Engineer: The target is a lipocalin-like domain-containing protein from Bacteroidota.

Target sequence: MKLKHIILFATLLLLISCNLKSPGVPKEKLNYVGRWESLSMKLVITKDGSVEYERVEAGTSKSANAPLQKFEGDNFVIGALGINTTFVVSKPPHEENGIWKMTVDGEELQRTMQ

Starting minibinder: SELSELMQAFEEALFEYAERIGDPEMKQRFLKDLQKAEGEEEQIKLLSQGYGVLELELDKLDEAEAAQ

Predicted starting complex, target first:
């Protein structure tokens, strides 16, 4: 291993004292936390900012598990390694007849207990 | 190694994404961010997370082009 790589690595380690994880879900957005489901989409958001996403349509599946980076209005952004994606929330978390719902990327989700 | 396999898969997708969005410096930023991680286990976690997000972004670009 060349000396330049060792010095650069040591320098980056000192700079990484900052947290590379999610800043977590801010208190004004805590109603986003939970497990949300439809027939085609599952979305799990934890208070510490872990986001697990899966969507299945016509036998094709898409999934990601990545830290929450920020909210942009009602929308939220997840990402790692400088690569980000935005979930578009057209109806933020709200209660309808005792059932919590939100609409993400055009899919209406219900919060579940499992 | 698991790290080596993840890097190979990531680099192929990252090269495609960088070309499609016109960001020639994306690989350099990716390597810089990856080296901030503490050890191989954290690097594997970050790569797995980044790859999932990258695939979502590539799918969004494909969907946008199909809608034109």
């Amino acid at each position: 291993m060349k000396l330049k790589h060792i010095i650069l690595f040591a320098t980056l380690l000192l700079l990484i004292s900052c947290n590379l994880k999610s800043p977590g879900v801010p208190k004004e957005k805590l109603n986003y936390v939970g497990r949300w489901e439809s027939l085609s989409m599952k979305l799990v958001i934890t208070k510490d900012g872990s986001v697990e996403y899966e969507r299945v349509e016509a036998g094709t599946s898409k999934s990601a598990n990545a830290p929450l980076q920020k909210f942009e209005g009602d929308n939220f952004v997840i990402g790692a390694l400088g690569i980000n994606t935005t979930f578009v929330v057209s109806k933020p978390p709200h209660e309808e007849n005792g059932i919590w719902k939100m609409t993400v990327d055009g899919e209406e989700l219900q919060r579940t207990m499992q | 190694s698991e790290l080596s396999e993840l890097m190979q898969a990531f680099e192929e997708a990252l090269f495609e994404y960088a070309e499609r969005i016109g960001d020639p410096e994306m690989k350099q930023r990716f390597l810089k961010d990856l080296q901030k991680a503490e050890g191989e286990e954290e690097q594997i976690k970050l790569l797995s997370q980044g790859y999932g997000v990258l695939e979502l972004e590539l799918d969004k670009l494909d969907e946008a082009e199909a809608a034109q």

Analyst: All structures and binding effects here are computed, not measured.

Engineer: The first variant takes the binder's Leu34 to Val, Leu46 to Phe and Leu54 to Lys. What happens?

Analyst: Leu34 and Leu46 rest against target Leu81, and Leu54 against target Ile83. The variant is predicted to bind far worse, and the model cannot place it reliably. Lysine's charge may suit that greasy patch poorly, though any of the replacements could contribute.

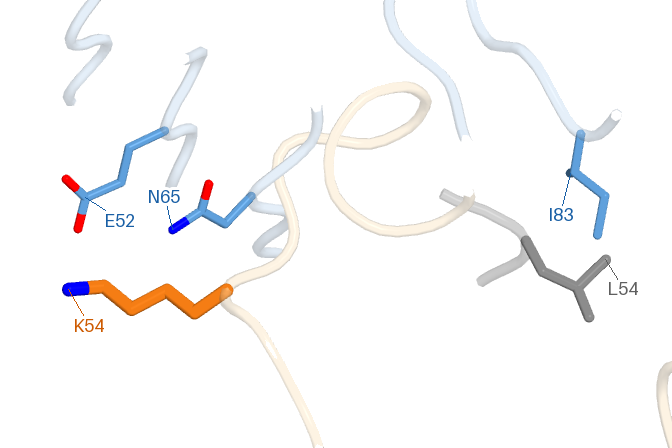
Leu54 to Lys, overlaid on the earlier pose near target Glu52, Asn65 and Ile83, with the old side chain gray, the new orange and the target blue. Here and below, any dashes link polar atoms that lie close in one sampled model; some don't hold up in repeat predictions, and the text doesn't count them.

Engineer: What about Met26 to Leu and Leu34 to Ile?

Analyst: Met26 has no lasting contact, while Leu34 meets target Leu81. Computed binding goes up, making this the baseline. Ile34 keeps Leu81, and Leu26 reaches target Ile83 as binder Phe10 leaves it. The pair may fit these hydrophobic side chains more snugly.

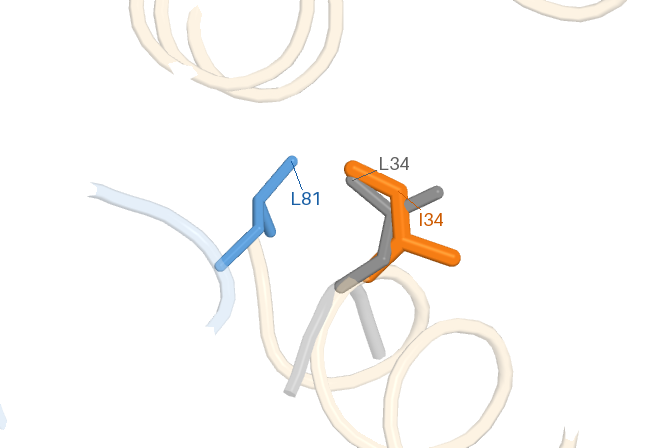
Leu34 to Ile beside target Leu81.

Engineer: Next, Ile34 to Asp and Asp59 to Gln?

Analyst: Ile34 touches target Leu81, and Asp59 target Lys62. By the model, this variant is much less likely to bind. Gln59 stays against Lys62, but Asp34 loses Leu81. A carboxylate is probably a poor partner for leucine, and removing a negative charge near Lys62 may also cost something.

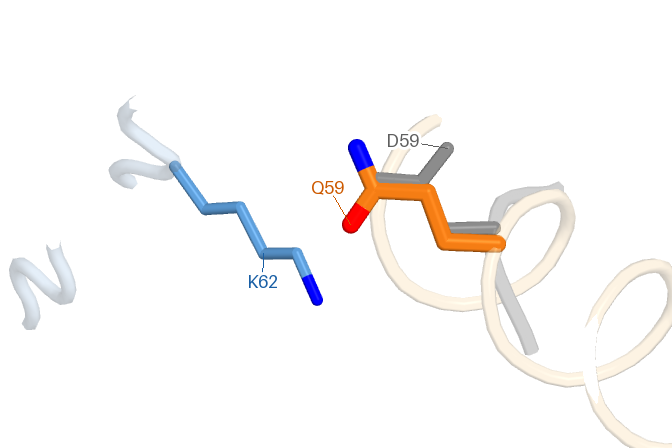
Asp59 to Gln beside target Lys62.

Engineer: And Glu5 to Arg, Phe15 to Ala and Asp33 to Lys?

Analyst: Only Asp33 contacts the target, at Leu81. This variant is predicted to bind better and becomes the baseline. Lys33 covers target Leu81 and Gly82, while Arg5 and Ala15 make no contact. Lysine's long hydrocarbon stem may suit that loop, but its effect is not isolated.

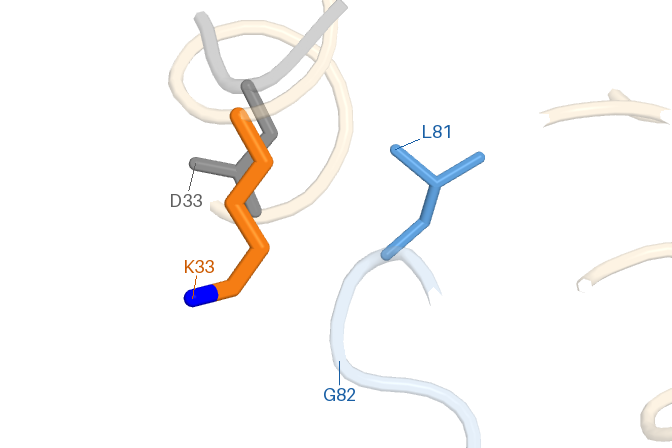
Asp33 to Lys with target Leu81 and Gly82.

Engineer: How do Phe30 to Asp and Glu42 to Lys fare?

Analyst: Phe30 lies against target Leu81, and Glu42 forms a salt bridge with target Lys21. Computed binding goes down. Asp30 still touches Leu81, but the bridge disappears, and binder Phe10 and Tyr17 take over from Leu14 and Leu26 at target Ile83. Losing both an aromatic cover and a charge pair could explain the drop.

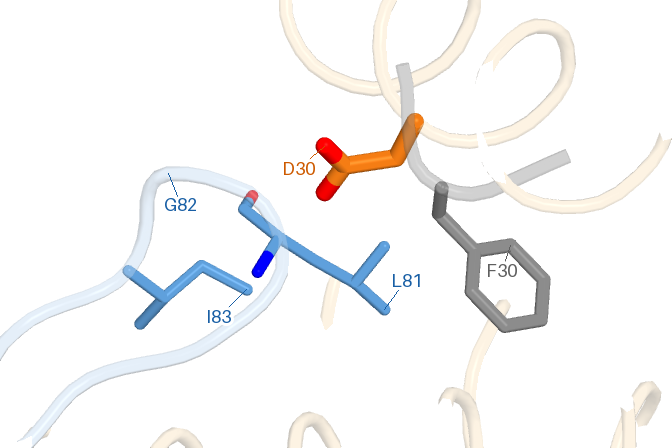
Phe30 to Asp near target Leu81, Gly82 and Ile83.

Engineer: Suppose we take Leu14 to Ile and Glu63 to Arg.

Analyst: Leu14 meets target Ile83, and Glu63 pairs with target Lys62. The replacements are expected to hurt badly. Ile14 only grazes Ile83, and Arg63 bridges to the target's Glu57 instead. The new charge pair apparently cannot offset the lost one and the rearranged hydrophobic contacts.

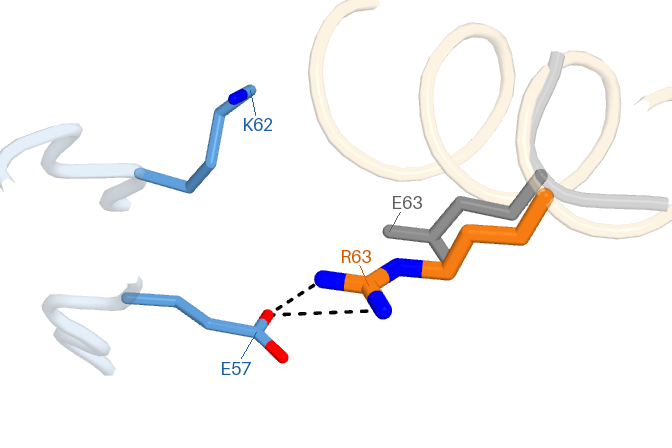
Glu63 to Arg with target Glu57 and Lys62.

Engineer: What of Tyr17 to Phe, Leu56 to Thr and the binder's Glu57 to Asp?

Analyst: Tyr17 makes no lasting contact. Leu56 touches target Tyr53 and Ala64, while Glu57 lies along target Asn84 and hydrogen-bonds to Thr85. Predicted binding is far worse. Thr56 trades Ala64 for Thr85, and Asp57 keeps the hydrogen bond but loses Asn84. The shorter side chains may cover these strands less well.

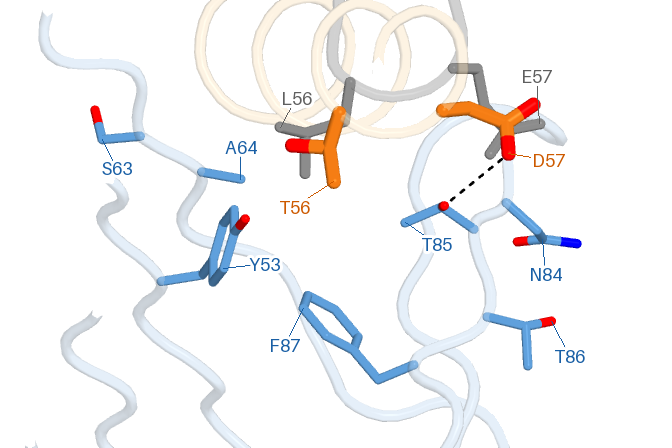
Leu56 to Thr and Glu57 to Asp near target Tyr53, Ala64, Asn84 and Thr85.

Engineer: Then Ser4 to Ala, Glu19 to Arg and Val53 to Ile?

Analyst: Only Val53 is at the interface, nestled against target Ile78, Gly79, Ile83, Asn84 and Thr85. Computed binding falls sharply. Ile53 adds target Ala66 and Ala80, yet binder Leu14 and Leu26 lose target Ile83, and Leu47 loses target Leu81. The extra bulk may push neighbours out of place.

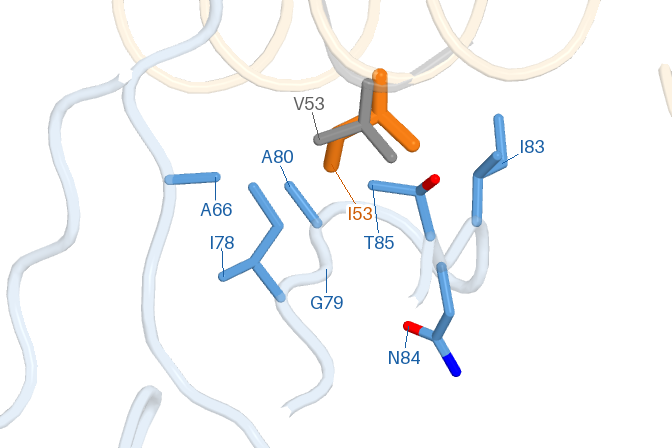
Val53 to Ile among target Ala66, Ile78, Gly79, Ala80 and Ile83.

Engineer: What do Gly52 to Trp, Glu57 to Trp and Lys60 to His do?

Analyst: Gly52 skims target Ser63 and Ala64. Glu57 and Lys60 hydrogen-bond to target Thr85, and Lys60 also to the Thr86 backbone. The model rates this variant far less likely to bind and finds no dependable arrangement. The rings may crowd the strands and disrupt those bonds.

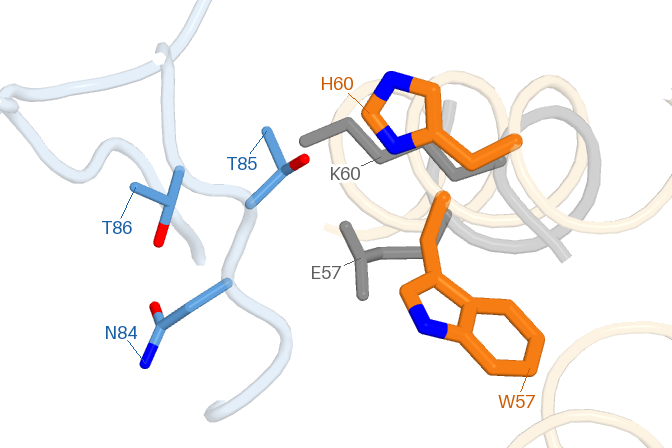
Lys60 to His and Glu57 to Trp, overlaid on the earlier pose by target Asn84, Thr85 and Thr86.

Engineer: How about Met7 to Arg, Leu31 to Lys and Glu38 to Asp?

Analyst: None of them holds a contact with the target. Predicted binding is essentially unchanged, so the baseline stays. The new residues make no lasting contact either, which probably explains the tolerance.

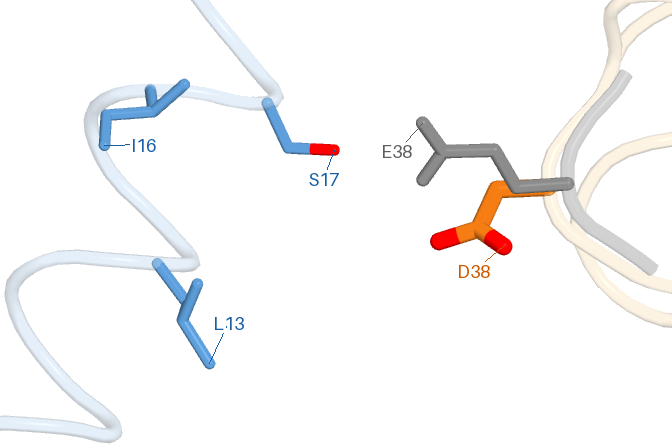
Glu38 to Asp, shown with target Leu13, Ile16 and Ser17.

Engineer: Now Tyr17 to Thr, Leu54 to His and Glu57 to Phe?

Analyst: Tyr17 is uninvolved, Leu54 touches target Ile83, and Glu57 holds target Asn84 and Thr85. These replacements are expected to hurt greatly. The binder shifts, all three new residues meet Ile83, and His54 hydrogen-bonds to the target Leu81 backbone. That seems poor compensation for Glu57's hydrogen bond and binder Glu42's salt bridge, both lost.

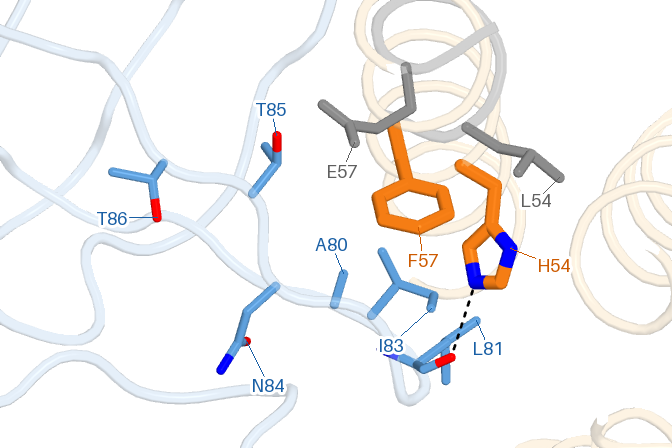
Glu57 to Phe and Leu54 to His near target Leu81, Ile83, Asn84 and Thr85.

Engineer: And Tyr17 to Phe, Glu38 to Met and Lys60 to Leu?

Analyst: Only Lys60 engages the target, hydrogen-bonding to Thr85 and the Thr86 backbone. The variant is predicted to bind much worse, with no trustworthy placement. Leucine's side chain cannot make those bonds, a plausible but unisolated cause.

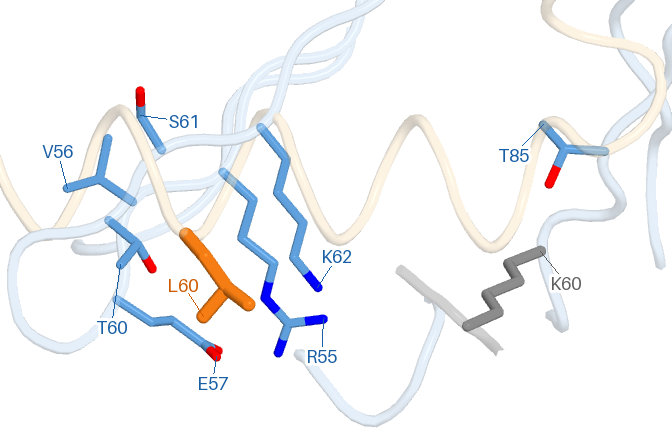
Lys60 to Leu, overlaid on the earlier pose near target Arg55, Lys62 and Thr85.

Engineer: What follows from Leu46 to Lys with Val53 to Ile?

Analyst: Leu46 touches target Lys21 and Leu81, and Val53 sits by target Gly79 and Ile83. Computed binding drops steeply. Lys46 retains only Leu81 and may repel Lys21, whose bridge to binder Glu42 vanishes. With Ile53, binder Leu14 and Leu26 again lose Ile83, strengthening the suspicion of crowding.

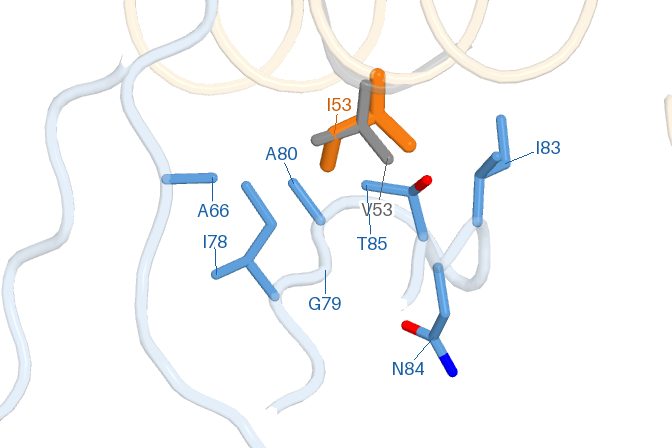
Val53 to Ile near target Ala66, Gly79, Ala80, Ile83 and Thr85.

Engineer: Consider Tyr17 to Arg and Glu57 to Phe.

Analyst: Tyr17 has no regular partner, while Glu57 lies against target Asn84 and Thr85. By the model, binding is far less likely. Arg17 reaches target Ile83, but Phe57 only brushes its predecessor's partners and offers no hydrogen bond. Since Asp57 kept that bond in another poor variant, length may matter as well as polarity.

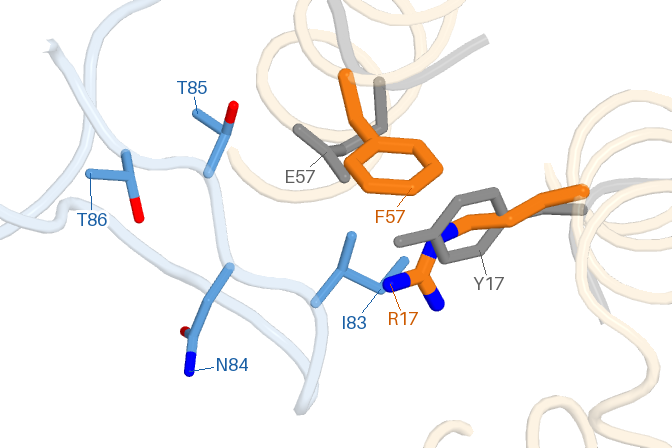
Glu57 to Phe and Tyr17 to Arg by target Ile83, Asn84 and Thr85.

Engineer: What about Leu14 to Phe, Val53 to Trp and Asp59 to Ile?

Analyst: Leu14 and Val53 share target Ile83, and Asp59 meets target Lys62. Predicted binding is much worse. Phe14 loses contact, Trp53 hydrogen-bonds to target Thr85 but leaves Gly79 and Asn84, and Ile59 spreads onto target Tyr53 and Ser63. The binder moves, perhaps because tryptophan overfills valine's space.

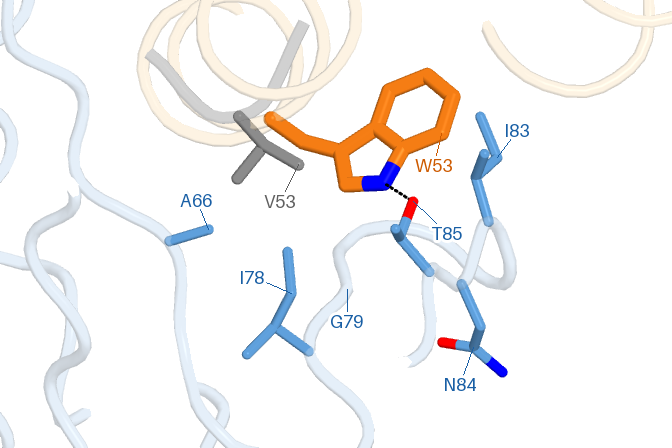
Val53 to Trp, with the old binder overlaid on the new pose, near target Ile78, Gly79, Ile83 and Thr85.

Engineer: And Glu38 to Tyr, Glu42 to Gln and Leu46 to Tyr?

Analyst: Glu38 makes no contact, Glu42 bridges to target Lys21, and Leu46 touches target Lys21 and Leu81. The combination is expected to hurt severely. Neutral Gln42 loses the bridge, Tyr46 trades Lys21 for target Leu20, and binder Leu47 comes off Leu81. Both lost charge and added bulk may contribute.

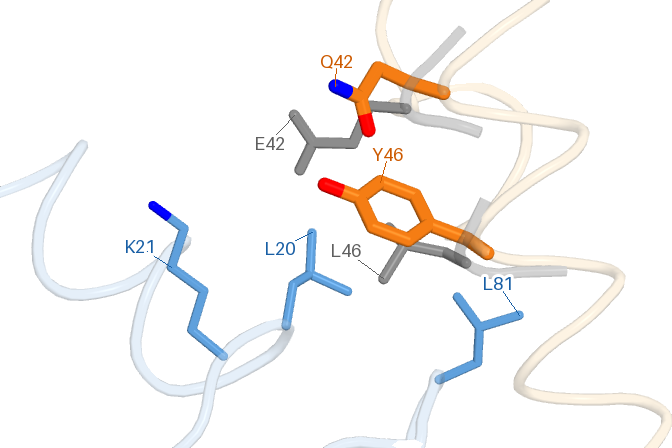
Leu46 to Tyr and Glu42 to Gln near target Leu20, Lys21 and Leu81.

Engineer: Which design comes out best overall?

Analyst: The baseline carrying Glu5 to Arg, Phe15 to Ala, Met26 to Leu, Asp33 to Lys and Leu34 to Ile. It is predicted to bind far better than the start, with a confidently modelled interface.

Final sequence: SELSRLMQAFEEALAEYAERIGDPELKQRFLKKIQKAEGEEEQIKLLSQGYGVLELELDKLDEAEAAQ

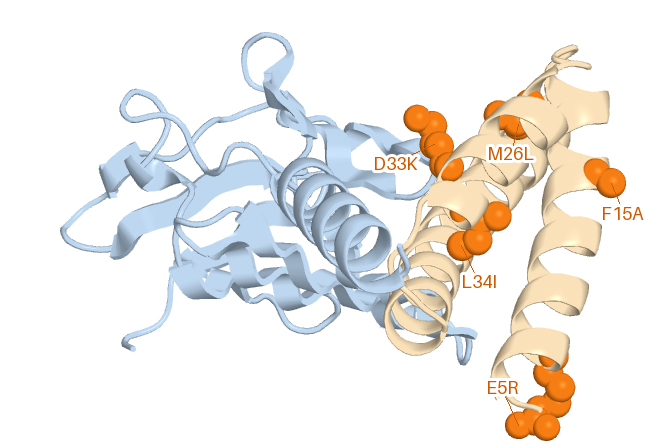
The final complex, with the target pale blue, the binder pale orange and side chains that differ from the start as orange spheres.

Engineer: So what does this target want from a binder?

Analyst: The predictions favor a close hydrophobic fit around target Leu81 and Ile83. Binder Phe10, Phe30, Ile34, Leu46, Leu47 and the stem of Lys33 surround Leu81, while Leu14, Leu26 and Leu54 meet Ile83. Along the target's strands, they favor a compact Val53 and a hydrophobic Leu56.

They also favor long polar side chains at binder Glu57 and Lys60, hydrogen-bonding to target Thr85 and, for Lys60, the Thr86 backbone. Acidic binder residues suit the target's lysines: Glu42 by Lys21, and Asp59 and Glu63 by Lys62.

Because replacements came in groups, each preference is an inference. Still, the predictions argue against charges at binder positions 30, 34, 46 and 54, extra bulk at 53, rings at 57, and giving up those hydrogen bonds and salt bridges.